Reading substitutions in a minibinder against chorismate mutase

An arginine sits amid the hydrophobic side chains of a helical site on chorismate mutase from a Rickettsiales bacterium, with other charged residues around the edges. An 86-residue minibinder meets this site mainly through its second and third helices. Every structure and outcome here is computed, and none comes from a binding experiment.

Target sequence: MKMVKKFSSIHEVRSSIDKLDLKIMELISQRKQLVEHAVKHKSKEQIVDQERIDDMLHNLSIMAEKKCLPKSMVIDIWRSMIRGFINYEKENFDKIKKD

Starting binder: PSPQEIAERRYLAKVYGIMRGIERERQRHARAGDDQRAEILSNAGFVIELLADSFKDGDMSLEVFVRNITEFLAFIERKMAAVAAQ

The two are predicted to dock like this:
């Protein structure tokens, strides 16, 4: 029998989601730092690494299945994140290179 | 427009045509219940769009864009063939 956390209201659920989003934001911050390190080893035309991106999405689809998460939901989230980071890398390329 | 600009516009139009063909094939496989091939093609379309965006933004020369598209399509073809071999 699984222990199921109970919520007395939608406000309690939303509060828990807000706390989880703080943790997610910290992980995104760590990802940004790693992306910045990777940029130091790239030219601008290498920001989009087509085979790496495809492999990453494939592996995420496998991981989603293992975690019982809908594949389409996970892929949609990661596609948005990949596009956001690519735009960040393009817009800040020279600044990151000089640091 | 310069000859270089004409060549760039023509190749980009070709790539958008390839993207449309990929989406058509993705839909065919999805309707047939071939979720594995549909997933490969869906991700391929996304990656090709990212390459096209970088080319349009001036972050990639035409020569590199052609090479990246050509090599990526070959890569996807191999993935599709690997599914058929299972």
């Amino acid at each position: 029998m699984k222990m199921v956390k109970k919520f007395s209201s939608i406000h309690e659920v939303r509060s828990s989601i807000d706390k989880l989003d703080l943790k997610i934001m910290e992980l995104i911050s760590q990802r940004k730092q790693l992306v910045e390190h990777a940029v130091k080893h790239k030219s601008k035309e290498q920001i989009v690494d087509q085979e790496r991106i495809d492999d990453m999405l494939h592996n995420l689809s496998i991981m989603a299945e293992k975690k019982c998460l809908p594949k389409s939901m996970v892929i949609d989230i990661w596609r948005s994140m990949i596009r956001g980071f690519i735009n960040y890398e393009k817009e800040n390329f020279d600044k990151i290179k000089k640091d | 427009p310069s000859p270089q600009e004409i060549a760039e516009r023509r190749y980009l139009a070709k790539v958008y045509g390839i993207m449309r063909g990929i989406e058509r094939e993705r839909q065919r496989h999805a309707r047939a219940g071939d979720d594995q091939r549909a997933e490969i093609l869906s991700n391929a379309g996304f990656v090709i769009e990212l390459l096209a965006d970088s080319f349009k933004d001036g972050d990639m020369s035409l020569e590199v864009f052609v090479r990246n598209i050509t090599e990526f399509l070959a890569f996807i073809e191999r993935k599709m063939a690997a599914v058929a071999a299972q």

Each mutant is built on the best design so far and compared with it. Residues spelled out in full belong to the binder; three-letter names, such as that arginine, Arg79, belong to the target unless marked otherwise.

Aspartate 34 lies in a loop, with no steady target contact. Is aspartate 34 to histidine a gain-of-affinity substitution?

Prediction: No, affinity is about unchanged. Histidine also stays clear of the target, which probably explains the indifference. The aspartate stays.

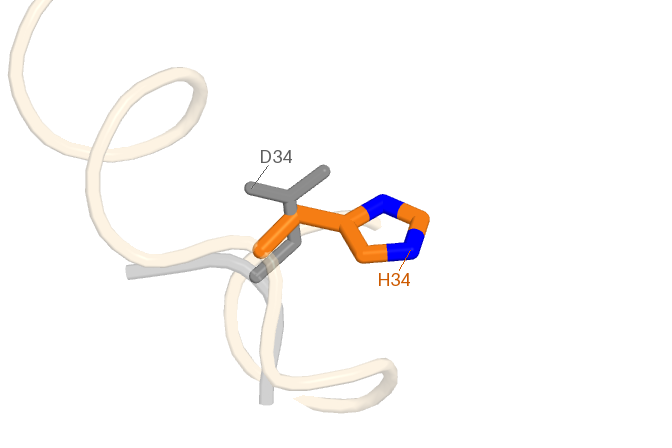
Aspartate 34 to histidine, with no target residue near enough to draw; close-ups show old side chains gray, new ones orange and target residues blue. Here and below, any dashes link polar atoms that lie close in one sampled model; the description keeps to bonds found in a majority of the models.

On helix 2, asparagine 43 touches Leu57 and hydrogen-bonds to Arg79, while phenylalanine 46 rests against Leu57, Arg79 and Ile82. Would asparagine 43 to lysine with phenylalanine 46 to glutamate disrupt binding?

Prediction: Yes, severely. No reliable bound arrangement emerges. Putting charges against a partly hydrophobic patch is a plausible cause, though their separate effects are unknown.

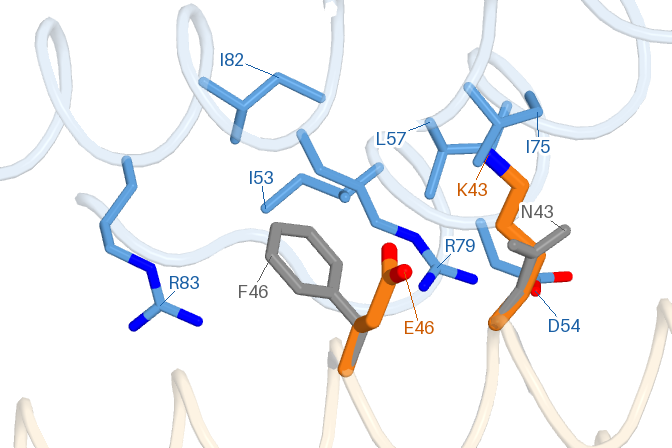
Lysine 43 and glutamate 46 overlaid on the earlier pose, near Leu57, Arg79 and Ile82.

Phenylalanine 72, on helix 3, lies against Gln50 and Asp54. If phenylalanine 72 to histidine were combined with phenylalanine 46 to tyrosine, would the binder lose grip?

Prediction: Yes, its grip would loosen. Tyrosine keeps the old contacts and adds Ile53 and a hydrogen bond to the Arg79 backbone, but histidine loses Asp54. The smaller ring may cost more than tyrosine offers.

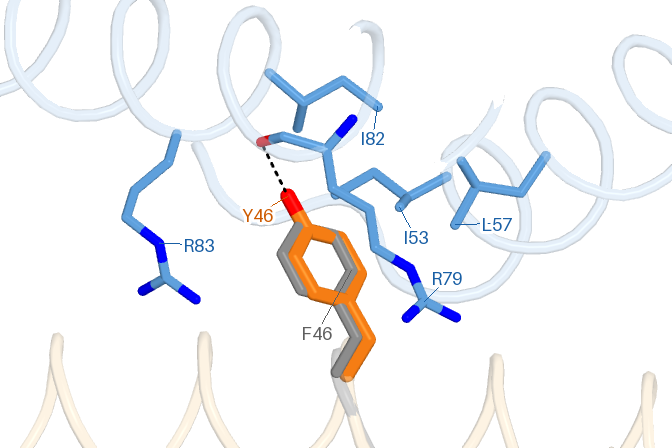
Phenylalanine 46 to tyrosine, with Ile53, Leu57, Arg79 and Ile82.

Asparagine 43 sits between Leu57 and Arg79. Should we worry that asparagine 43 to phenylalanine might wreck binding?

Prediction: Yes, binding worsens greatly, and the complex cannot be modelled with confidence. The ring cannot replace the hydrogen bond to Arg79 and may be too bulky here.

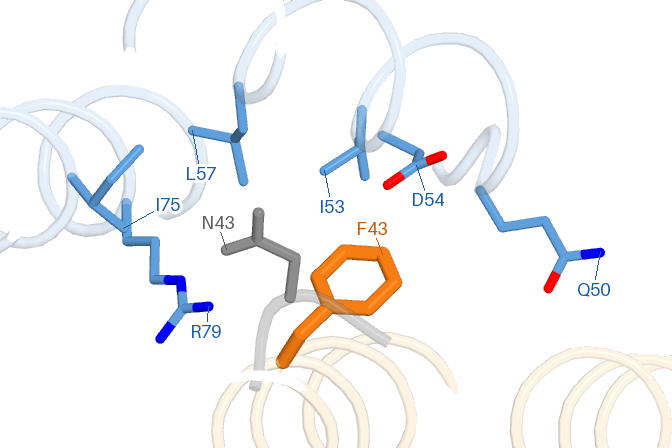
Asparagine 43 to phenylalanine, near Asp54, Leu57 and Arg79.

Phenylalanine 72 spans Gln50 and Asp54. Is phenylalanine 72 to methionine a gain-of-affinity substitution?

Prediction: No, it sharply reduces affinity. Methionine touches Gln50, with a backbone hydrogen bond, but misses Asp54, and contacts shift along helix 2. A broad, rigid ring probably supports this interface better than a flexible chain.

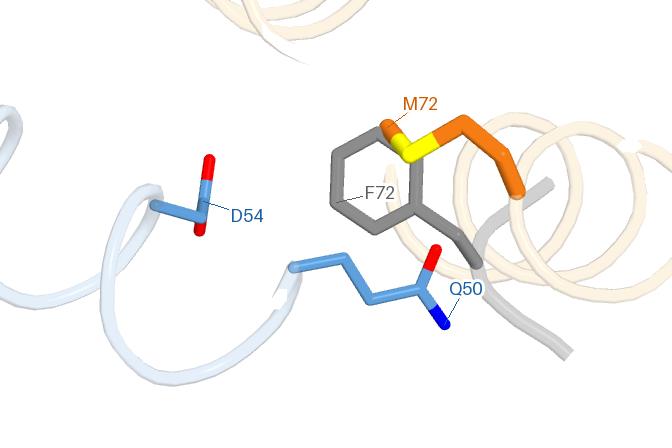
Phenylalanine 72 to methionine, with Gln50 and Asp54.

Alanine 52, on helix 2, makes no lasting target contact. Would alanine 52 to valine disrupt binding?

Prediction: No, binding looks undisturbed. Valine does not engage the target either, so its extra bulk apparently adds nothing. The alanine stays.

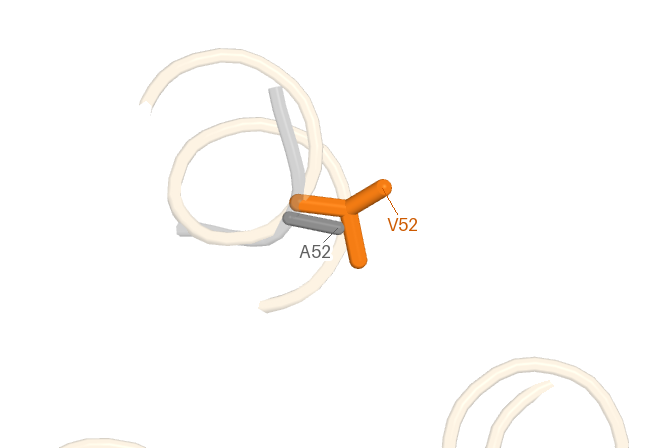
Alanine 52 to valine, with no target residue close enough to draw.

Aspartate 59, in a loop, forms a salt bridge with Lys44 and touches Lys90; isoleucine 69, on helix 3, has no steady target contact. With aspartate 59 to asparagine and isoleucine 69 to threonine, would the binder lose grip?

Prediction: No, its grip would tighten, and this becomes the best design so far. Asparagine keeps only Lys90, and threonine stays off the target. Binder Asp57 settles against Lys90, while binder Asn68 loses its hydrogen bond to Gln50. These contacts do not explain the gain, and neither substitution can claim it alone.

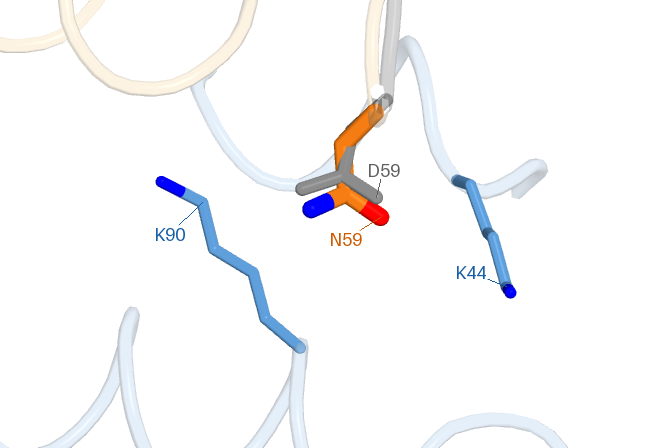
Aspartate 59 to asparagine, with Lys44 and Lys90.

Serine 54, on helix 2, hydrogen-bonds to Lys90. Is there reason to fear that serine 54 to aspartate harms binding?

Prediction: Yes, binding worsens. Aspartate gains a salt bridge with Lys90 and touches Val48, but binder Asp57 rests less closely on Lys90 and binder Ser61 loses its hydrogen bonds to Glu45. A larger side chain may displace its neighbours.

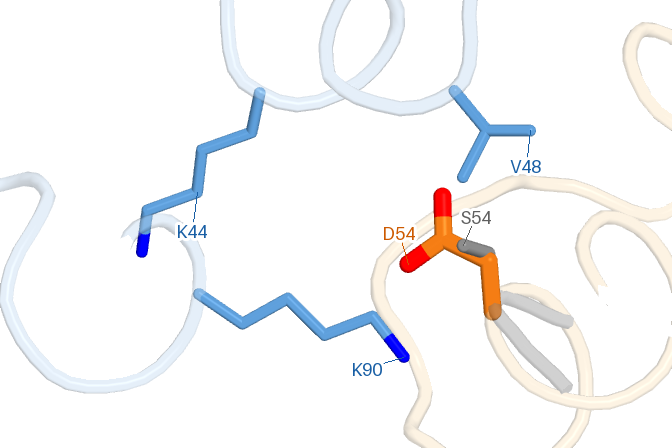
Serine 54 to aspartate, with Lys44, Val48 and Lys90.

Glutamate 49 and aspartate 53, on helix 2, both form salt bridges with Arg83. Does glutamate 49 to serine with aspartate 53 to asparagine gain affinity?

Prediction: No, affinity is much the same, and the pair is not kept. Both bridges vanish, and asparagine merely grazes Lys90. Exposed salt bridges often contribute little because water competes for the charges, which may apply here.

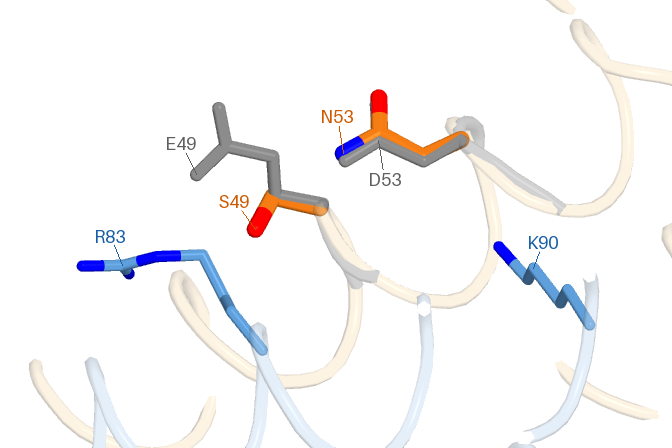
Glutamate 49 to serine and aspartate 53 to asparagine, with Arg83 and Lys90.

Glutamate 49 therefore still pairs with Arg83. Would glutamate 49 to methionine disrupt binding?

Prediction: No, binding looks undisturbed. Methionine only brushes Arg83, again suggesting that this charge is dispensable. The glutamate stays.

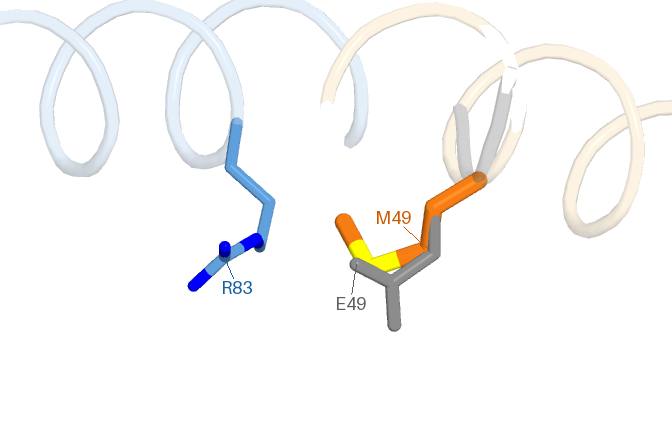
Glutamate 49 to methionine, with Arg83.

Valine 64, on helix 3, touches Glu45, and asparagine 43 contacts Leu57 and Arg79. Would a mutant with asparagine 43 to threonine and valine 64 to arginine lose grip?

Prediction: Yes, its grip would loosen. Arginine adds a salt bridge with Glu45; threonine touches Asp54 and Leu57 but forfeits the Arg79 hydrogen bond. That loss may matter, though the substitutions are not separated.

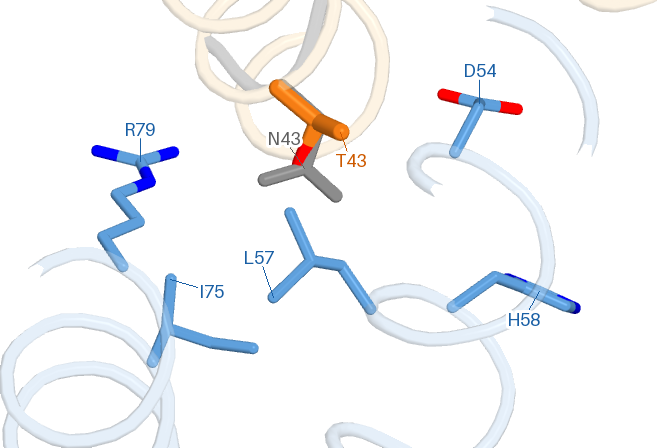
Asparagine 43 to threonine, with Asp54, Leu57 and Arg79.

On helix 3, asparagine 68 touches Gln50, as does phenylalanine 72, which also reaches Asp54. Should asparagine 68 to phenylalanine with phenylalanine 72 to leucine worry us?

Prediction: Yes, binding worsens greatly. The new phenylalanine meets Glu45 instead of Gln50. Leucine, like methionine, holds Gln50 but misses Asp54, so losing the ring at 72 is a likely contributor.

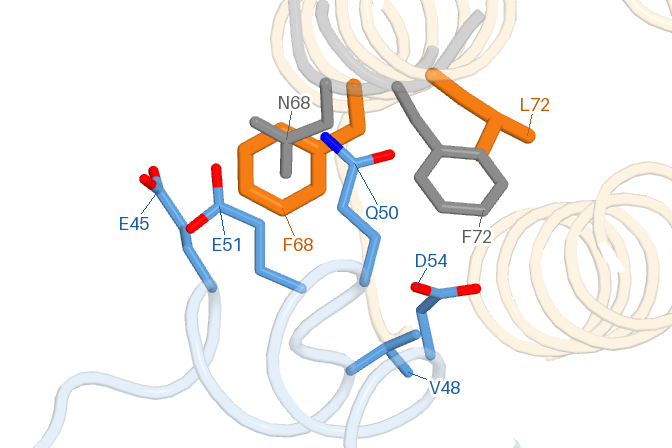
Asparagine 68 to phenylalanine and phenylalanine 72 to leucine, with Glu45, Gln50 and Asp54.

Asparagine 59 touches Lys90, and phenylalanine 75, on helix 3, lies against Glu51 and Asp54. Does asparagine 59 to aspartate with phenylalanine 75 to histidine gain affinity?

Prediction: No, affinity is about unchanged, and neither is kept. Aspartate bridges to Lys44 and Lys90, while histidine touches Glu51 and hydrogen-bonds to Asp54. Both positions may be tolerant, or the effects may cancel.

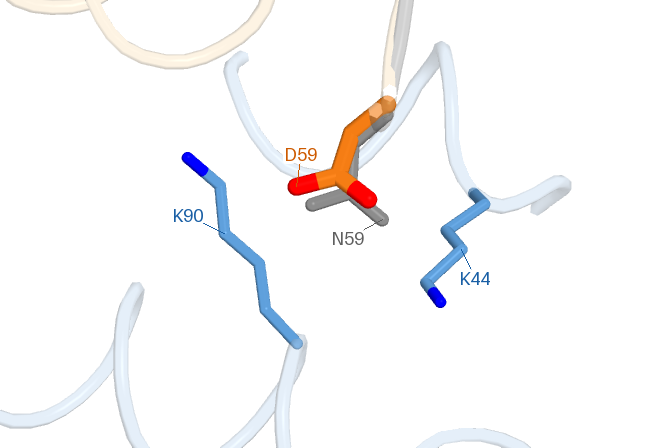
Asparagine 59 to aspartate, with Lys44 and Lys90.

Glutamate 49 reaches across to Arg83. Would glutamate 49 to aspartate disrupt binding?

Prediction: No, binding looks undisturbed. The shorter acid keeps the salt bridge, and this position seems indifferent to both length and charge. The glutamate stays.

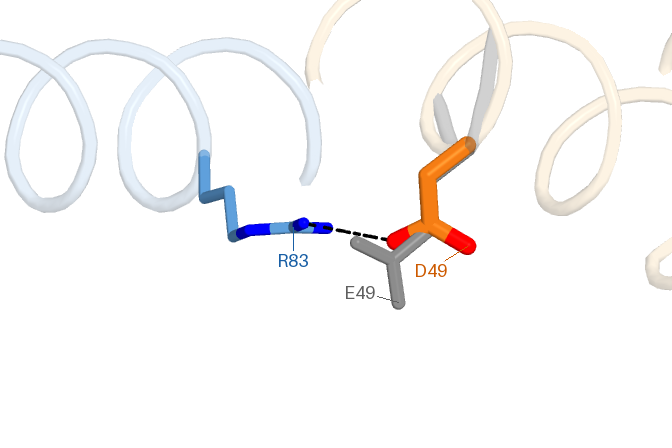
Glutamate 49 to aspartate, with Arg83.

Serine 42, on helix 2, hydrogen-bonds to Arg79 through side chain and backbone; asparagine 59 touches Lys90. Would serine 42 to glutamine with asparagine 59 to tryptophan loosen the grip?

Prediction: Yes, the grip would loosen. Tryptophan spreads over Lys44, Ile47, Lys90 and Phe93, but glutamine keeps only the backbone hydrogen bond, and binder Asn43 loses its bond to Arg79. The added surface apparently cannot offset the disturbance around that arginine, though either substitution could be responsible.

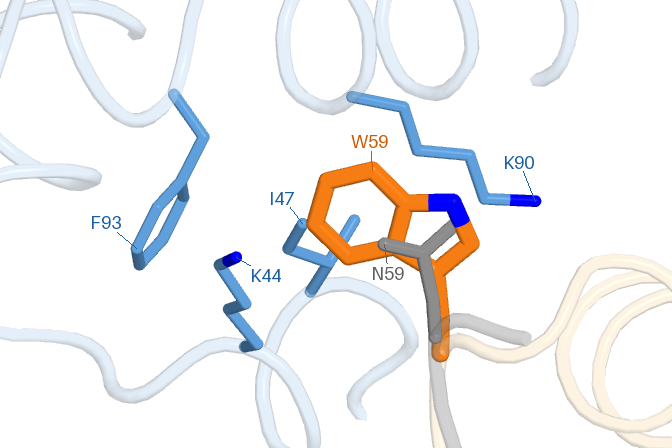
Asparagine 59 to tryptophan, with Lys44, Ile47, Lys90 and Phe93.

Asparagine 43 hydrogen-bonds to Arg79, and serine 54 to Lys90. Might asparagine 43 to glutamine with serine 54 to phenylalanine wreck binding?

Prediction: Binding does worsen. Glutamine preserves the Leu57 and Arg79 contacts. Phenylalanine trades a hydrogen bond for contact with Lys44, Ile47, Val48 and Lys90, while binder Leu50 loses Val48. Crowding at 54 would fit the aspartate result, although the longer glutamine may contribute.

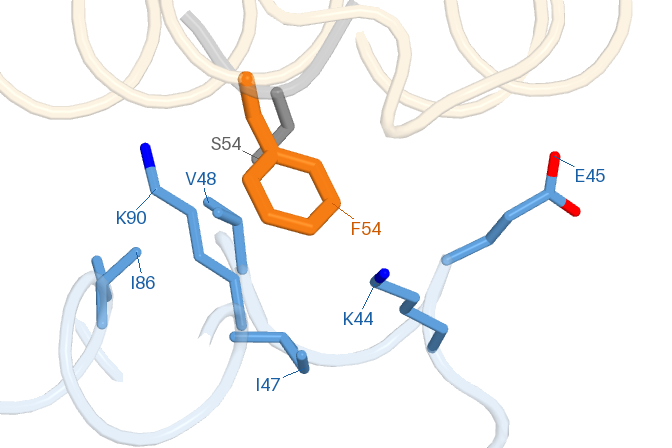
Serine 54 to phenylalanine, with Lys44, Ile47, Val48 and Lys90.

Leucine 50, on helix 2, nestles among Val48, Arg83 and Ile86, and valine 64 touches Glu45. Does leucine 50 to tyrosine with valine 64 to asparagine gain affinity?

Prediction: No, affinity falls steeply, with no dependable placement of the binder. Tyrosine may overfill the leucine's hydrophobic niche, but its effect is not isolated.

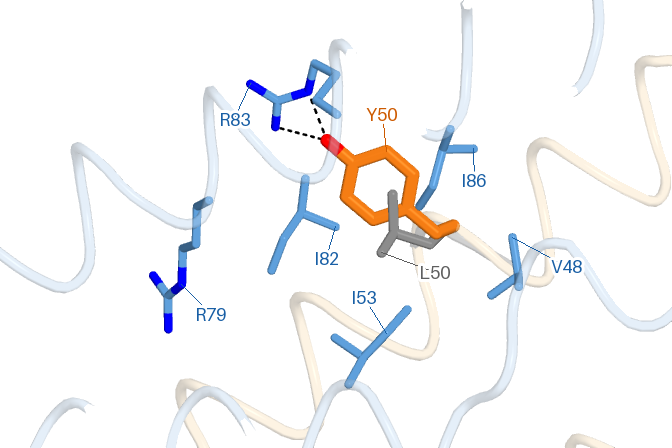
Leucine 50 to tyrosine, near Val48, Arg83 and Ile86.

Phenylalanine 75 lies against Glu51 and Asp54. Would phenylalanine 75 to arginine disrupt binding?

Prediction: No, it enhances binding, giving a new best design so far. Arginine still lies along Glu51 and forms salt bridges with Glu51, Asp54 and Asp55; binder Phe46 also gains Ile53. A long, positive side chain probably complements this acidic cluster better than phenylalanine or the mostly neutral histidine.

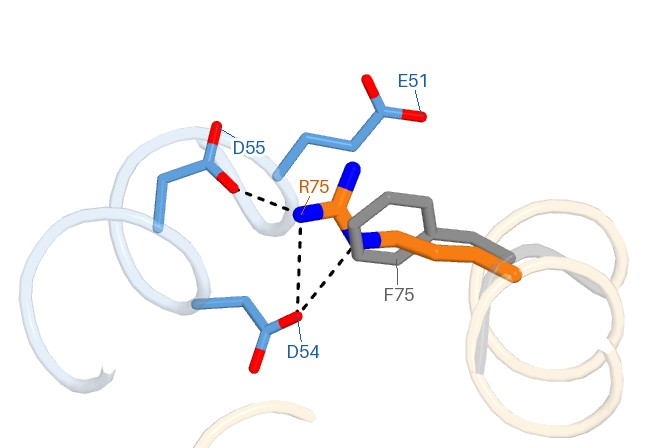
Phenylalanine 75 to arginine, with Glu51, Asp54 and Asp55.

Aspartate 53 pairs with Arg83. If the aspartate 53 to glutamine mutant were made, would it lose grip?

Prediction: No, its grip stays about the same. Glutamine drops the bridge and only skims Lys90, and binder Leu50 loses Arg83, again suggesting that this edge contributes little. The aspartate stays.

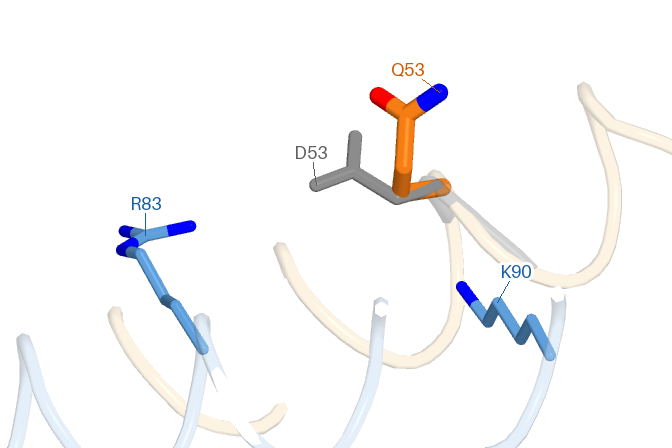
Aspartate 53 to glutamine, with Arg83 and Lys90.

The best design overall carries aspartate 59 to asparagine, isoleucine 69 to threonine and phenylalanine 75 to arginine. It is predicted to bind far better than the start, with a confidently modelled interface.

Final binder: PSPQEIAERRYLAKVYGIMRGIERERQRHARAGDDQRAEILSNAGFVIELLADSFKDGNMSLEVFVRNTTEFLARIERKMAAVAAQ

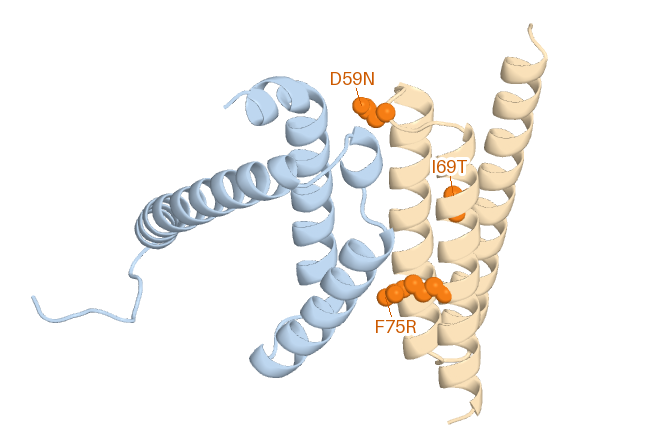
The final complex, target pale blue and binder pale orange, with side chains that differ from the start as orange spheres.

Against this target, the predictions favor small polar side chains at binder positions 42 and 43 that hydrogen-bond to Arg79. Beside them they favor a hydrophobic core, with phenylalanine 46 against Ile53, Leu57 and Ile82, and leucine 50 against Val48 and Ile86, though the evidence for 42, 46 and 50 comes only from paired substitutions. Helix 3 does best with phenylalanine 72 across Gln50 and Asp54 and arginine 75 facing the acidic cluster. A small serine suits position 54, near Lys90, while positions 34, 49, 52 and 53 look tolerant.

The predictions argue against bulk at 43 or 54, against replacing the ring at 72, and probably against charging or overfilling the core. Salt bridges need judging by location: those to the Glu51, Asp54 and Asp55 cluster accompany a predicted gain, whereas those to Arg83 appear expendable.